The target is a META domain-containing protein from Psychromonas.

Target sequence: MKFIKPILLIFSALSLGACSADMIQNSKIENKAVELSQIQQQWILVSVDKQLIPANIRSKLTISAGAKATGTLGCNHFFGAIKLQNNKFKIDKIASTRKMCTGQGNEIEMIVSTVLGNWSELLVNTDKLTLIGQIHRLEYKITP

Starting binder sequence: MARLYYRKENGEYRFLFESYNGGELYAIDFTADSAEEALEIARELLKVMGLDEKTQEEIYKDFKKELRKKGLIKDNNQ

Co-folded model of the target and the binder:
């Protein structure tokens, strides 16, 4: 009497999870090449040039699949396309609303727009994303 | 009330579009390779502004109407 169980061999041979897990575990989020998937979440700006921003300013950066960026600069909404190369980050073709912000919002708006719209060095770890532009530095944290 | 300003340089459009709706000014600024892409970008930006669907559609219709007035898009039959 013979039993035929062909299903076992096919599924066992196609188990590719180990390679994917090794690549994920070997990806460091410090100075190694950062993949877009590692930063796909909602980020909120906490500091400019290592100084905390005013609590009433909510500057957000949402990074999505398809290399999409959305959020708020200082008080204006934006949408754009992400370029990420060798830990250099830029948002191309930023489309935004255009209203005057209040208080320090206009200054934050200008700085954020400049850093996002030009090449910056990207540093990221589990819960912090830092963009180092030519003049200014932005630090983001994960939005809860 | 709506206004559209545009310029075309090096094969790209730069748009500034303003719309008053419900006592609020909505202004958007962006580049696009065509008026068709501009409509897509405007639609995407309106989605992220926290507006209700009626307001989004009204502003979008204003933008489309202004593009038509500038000769950048044609009638639905064209």

All structures and binding outcomes described here are computed predictions, with no laboratory measurement behind them.

## D29->E and L45->N

Q: Which way does predicted binding move with D29->E and L45->N in the binder?

A: Downward, so the starting design remains the running best. Binder D29, on the third strand, makes a backbone hydrogen bond with target S96 and a salt bridge with target R98. Binder L45, on the first helix, nestles against target H77, F78, A95 and S96. The variant cannot be placed on the target with confidence. Glutamate keeps the charge, while asparagine puts a polar amide in a greasy contact, making it the likelier culprit.

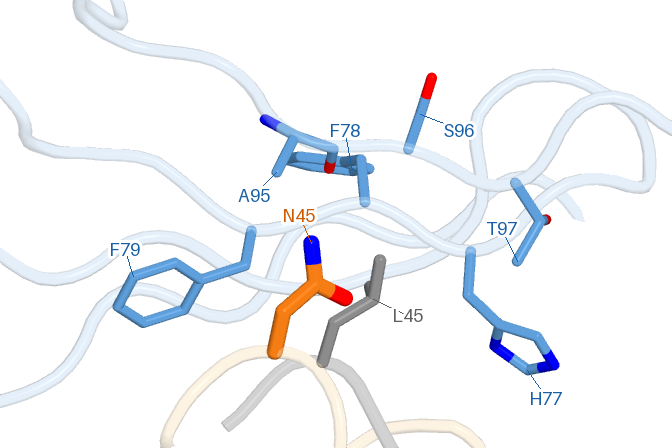
Binder L45->N beside target H77, F78, A95 and S96, with the old side chain in gray, the new one in orange and target residues in blue. Here and below, any dashes link polar atoms that lie close in one sampled model; the description keeps to bonds found in a majority of the models.

## L45->Y and V48->H

Q: Quick check on L45->Y with V48->H: predicted gain, loss or wash?

A: A loss. Binder V48 sits about a helical turn beyond L45, leaning on target T70 and making a backbone hydrogen bond to target H77. Both replacements bring larger, more polar rings to this face of the helix. Crowding is plausible, but no reliable pose emerges to show it.

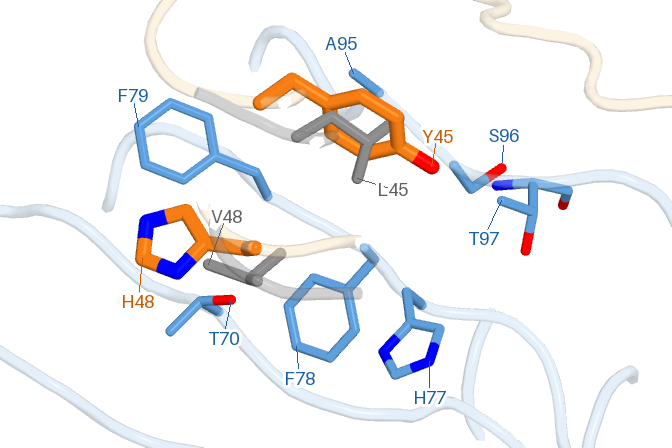
Binder L45->Y and V48->H near target T70, H77, F78 and F79.

## D33->Y and L45->G

Q: What is the computed binding consequence of D33->Y with L45->G?

A: Decline. Binder D33, in a loop, forms a salt bridge with target K93, which neutral tyrosine cannot reproduce. Glycine removes the side chain at 45 altogether and tends to loosen helices. Either could explain why the model finds no convincing way to dock this variant.

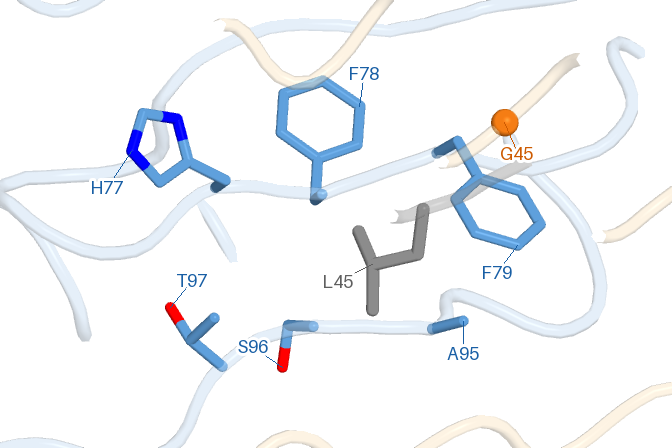
Binder L45->G beside target H77, F78, A95 and S96.

## E37->H and L45->Q

Q: Does predicted binding rise after E37->H and L45->Q?

A: No, it falls. Binder E37, on the first helix, only grazes target K93, so it has little direct contact to lose. Glutamine is near leucine in size but has a polar tip, which may suit the surface around target F78 and A95 poorly. The variant's position is uncertain, and the two effects cannot be separated.

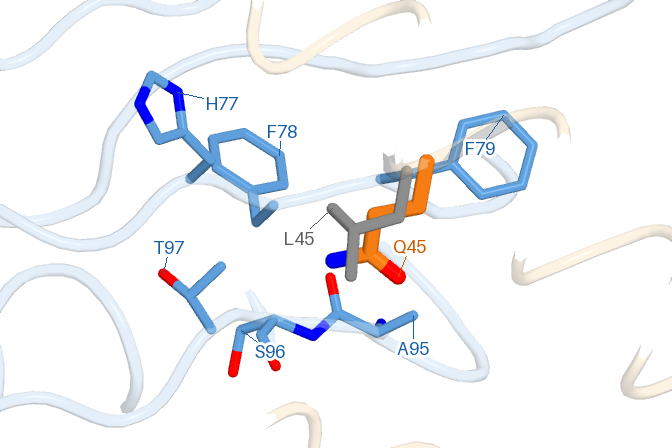
Binder L45->Q near target H77, F78, A95 and S96, with the variant laid onto the earlier design's pose.

## L16->F

Q: Is L16->F likely to make the binder stickier toward the target?

A: No, predicted binding is about the same. Binder L16, on the second strand, just brushes target R98, whereas the larger phenylalanine rests against it. Aromatic rings often pair well with arginine, but this added contact brings no clear benefit, and leucine stays.

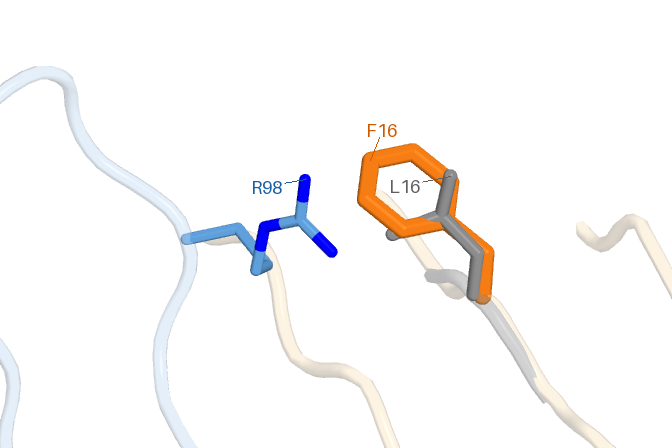
Binder L16->F beside target R98.

## D29->E and L45->Y

Q: For predicted binding, is D29->E with L45->Y an upgrade over the running best?

A: No, it's a downgrade, with no dependable pose. Tyrosine at 45 has now fared poorly alongside two different replacements, this time with binder V48 intact. That suggests its ring is a poor match for the space leucine fills between target H77, F78, A95 and S96, though D29->E could also contribute.

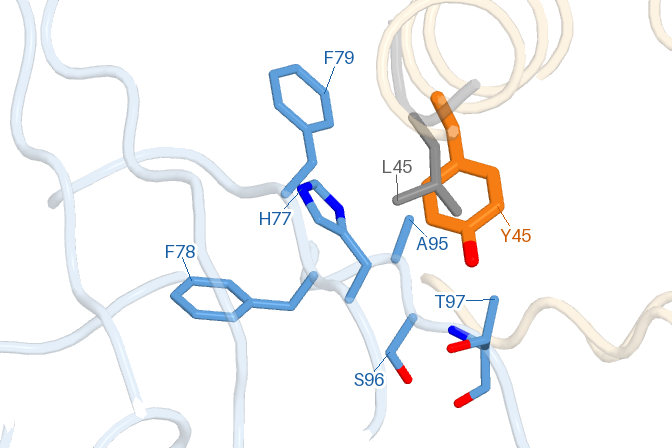
Binder L45->Y beside target H77, F78, A95 and S96.

## D29->R

Q: In which direction, if any, does D29->R shift predicted binding?

A: There is no clear shift, and the running best stands. The salt bridge with target R98 gives way to two positive charges close together, which would normally be unfavorable. Yet binder R29 still lies against R98 and keeps the backbone hydrogen bond to target S96. Those retained contacts may matter more here than the charge does.

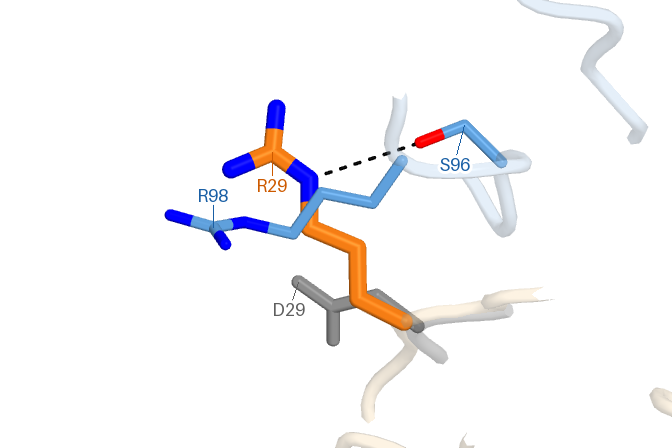
Binder D29->R beside target S96 and R98.

## E12->L and L45->N

Q: Is E12->L with L45->N a predicted gain, loss or wash?

A: A loss. Binder E12, on the second strand, forms a salt bridge with target K93, and leucine has no charge to offer it. Asparagine again replaces the hydrophobic side chain that meets target F78 and A95. The model cannot settle on a binding arrangement, and either replacement could be responsible.

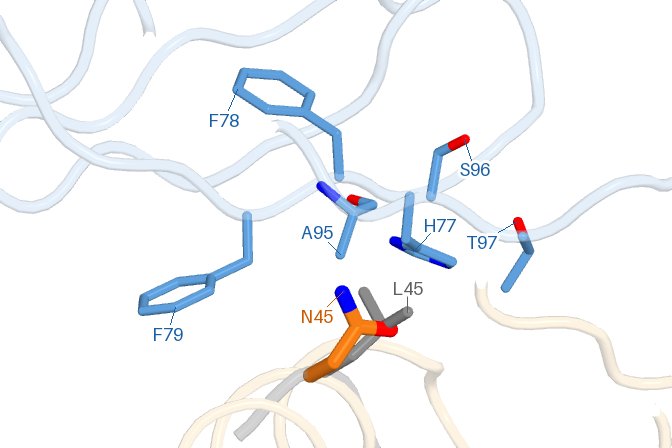
Binder L45->N beside target H77, F78, A95 and S96.

## A27->K and M49->F

Q: What verdict describes the predicted effect of A27->K with M49->F on binding?

A: Decline. Binder A27, on the third strand, shares a backbone hydrogen bond with target R98, so lysine would bring a long, positive side chain near that arginine. Binder M49, in the loop after the first helix, touches target H77 and T97, where a rigid ring may fit less easily than flexible methionine. With no trustworthy pose, both explanations are tentative.

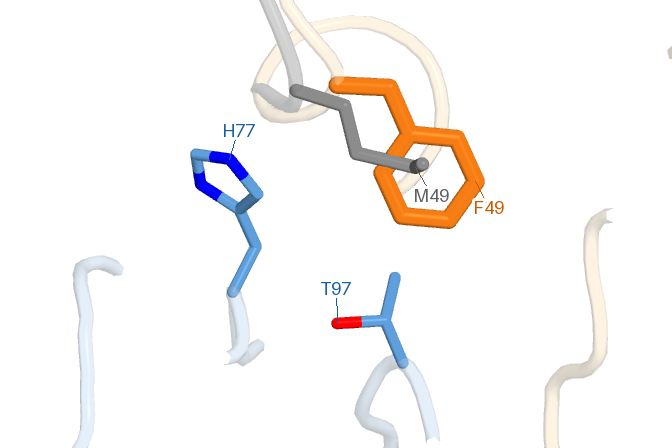
Binder M49->F beside target H77 and T97.

## D29->E

Q: Does computed binding rise after D29->E alone?

A: Yes, it rises, and this variant becomes the running best. Binder E29 keeps the backbone hydrogen bond to target S96, along with the packing and salt bridge with target R98. Since these contacts match aspartate's, they don't explain the gain. Glutamate's longer reach or greater tolerance for strands might help. The result also points to position 45 as the trouble in the earlier pairs containing D29->E.

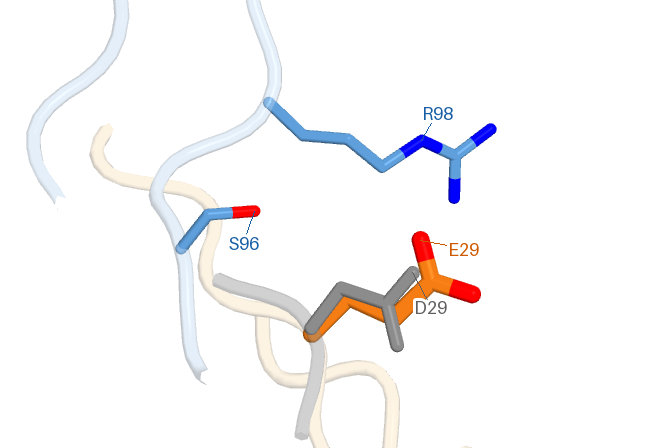
Binder D29->E beside target S96 and R98.

## I28->L

Q: Should we expect I28->L to make the binder stickier?

A: No, it is predicted to leave binding about unchanged. Binder I28, on the third strand, sits against target T97, while leucine only skims S96 and T97. Elsewhere, binder A27 gains contact with target R98, binder L45 loses target H77 and F78, and binder V48 loses target T70. These shifts may offset one another. Isoleucine stays.

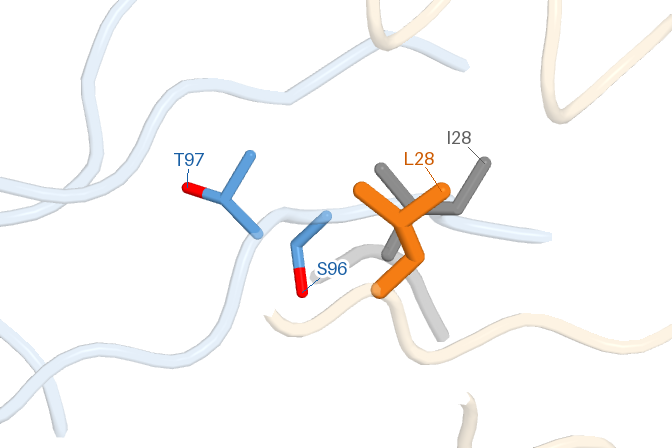
Binder I28->L beside target S96 and T97.

## L16->P and L45->V

Q: Is L16->P with L45->V a predicted upgrade over the running best?

A: No, it's a large downgrade. In the running best, binder L16 rests against target R98, and binder L45 reaches target F79 as well as H77, F78, A95 and S96. Proline lacks a backbone NH and can disrupt a strand, while valine is shorter than leucine and less suited to a helix. The variant has no credible pose, and damage to the binder's own fold is one possible reason.

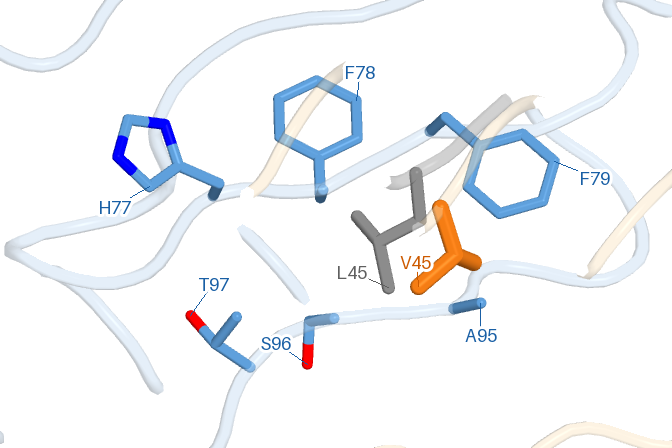
Binder L45->V beside target H77, F78, F79, A95 and S96.

## E29->N and D33->N

Q: Which way do E29->N and D33->N move predicted binding?

A: Sharply downward, leaving the binder's placement unresolved. Neutral amides replace the acids that pair with target R98 and K93. Charge loss at 29 seems an incomplete explanation, since arginine was tolerated there in the starting design. Losing both salt bridges together may matter, as may asparagine's weak preference for strands.

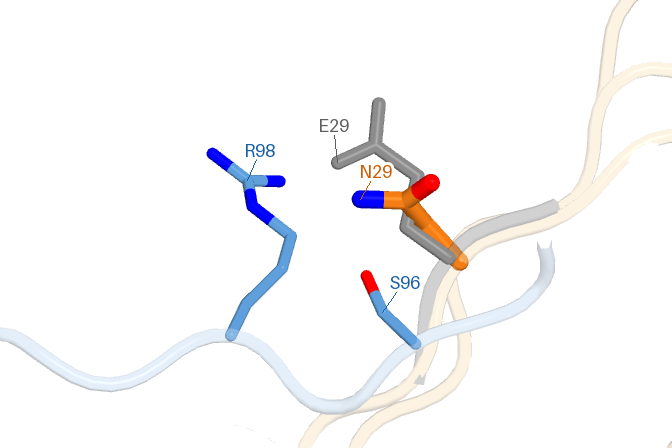
Binder E29->N beside target S96 and R98.

## E44->I

Q: Gain, loss or wash: what is predicted for E44->I?

A: A wash, so glutamate stays. Binder E44, on the first helix, lies against target F79, and isoleucine does too. A hydrophobic side chain might seem the better partner for that ring, but glutamate's carbon stem may already be enough. Meanwhile, binder A27 picks up target R98, binder L45 slips away from target H77 and F78, and binder V48 leaves target T70.

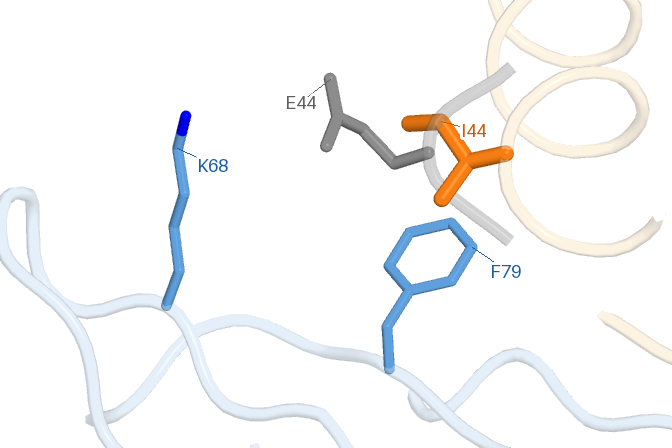
Binder E44->I beside target K68 and F79.

## L16->M and I28->A

Q: What binding change is predicted for L16->M with I28->A?

A: None, and neither replacement is kept. Methionine at 16 gives up leucine's contact with target R98 and finds no lasting substitute. Alanine at 28 trades isoleucine's packing against target T97 for glancing contacts with S96, T97 and R98. Binder A27 gains contact with R98, while binder L45 loses target H77 and F78. The original side chains at 16 and 28 appear dispensable.

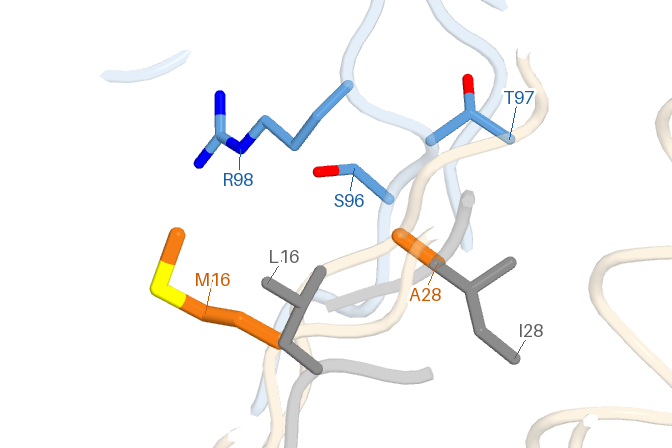
Binder I28->A and L16->M near target S96, T97 and R98.

## L16->P and E29->R

Q: Does modelled binding rise after L16->P and E29->R?

A: No, it falls steeply, and the model cannot dock the variant reliably. Both binder positions touch target R98 in the running best. Arginine gives up the favorable glutamate, though it performed about as well as the original aspartate. Proline has now appeared in two large declines, while phenylalanine and methionine were tolerated at 16. A disrupted strand is a reasonable inference, although proline is never tested alone.

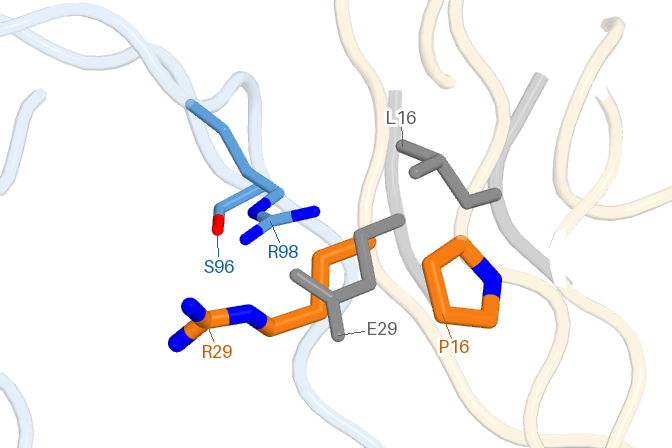
Binder E29->R and L16->P near target S96 and R98.

## A27->V and F30->L

Q: Are A27->V and F30->L likely to make the binder stickier?

A: Yes, it is predicted to be much stickier, and this variant becomes the running best. Binder V27 keeps the backbone hydrogen bond with target R98 and also presses against that residue. Binder L30, on the same strand, meets target A95 just as phenylalanine did. Valine favors strands, and the smaller leucine may let the surfaces fit more closely. Neither can take the credit alone, and similar contact between A27 and R98 appeared earlier without a gain, so the contacts don't fully explain the result.

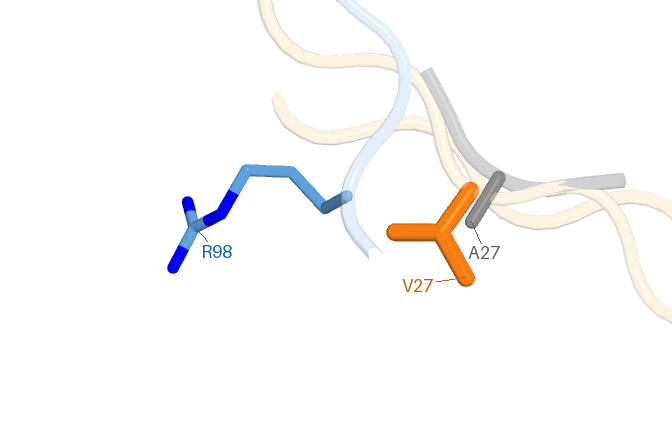
Binder A27->V beside target R98.

## What this target wants

The best design overall carries A27->V, D29->E and F30->L. Its interface is modelled with confidence, and it is predicted to bind far better than the start.

Final binder sequence: MARLYYRKENGEYRFLFESYNGGELYVIELTADSAEEALEIARELLKVMGLDEKTQEEIYKDFKKELRKKGLIKDNNQ

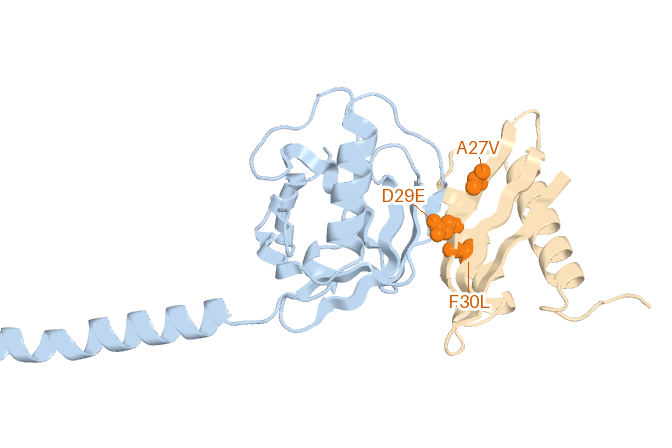
The final complex, with the target in pale blue, the binder in pale orange and side chains that differ from the start as orange spheres.

The predictions favor a binder strand that runs alongside target S96 to R98, held by backbone hydrogen bonds from positions 27 and 29. They prefer glutamate at 29, facing R98, and the hydrophobic pair of valine at 27 and leucine at 30, meeting R98 and A95. The best design also offers the acids D33 and E37 to target K93, though their individual value is untested.

On the helix, the predictions favor keeping leucine at 45 against target H77, F78, F79, A95 and S96. Every variant that changes it fares worse, always alongside a second replacement. Around it, binder I41 and E44 cover target F79, binder V48 meets T70 and H77, and binder M49 meets H77 and T97. Positions 16, 28 and 44 tolerate some change without a predicted gain.

The computed results argue against polar, shorter or bulkier side chains at 45, proline at 16, asparagines at both 29 and 33, and lysine at 27 combined with phenylalanine at 49.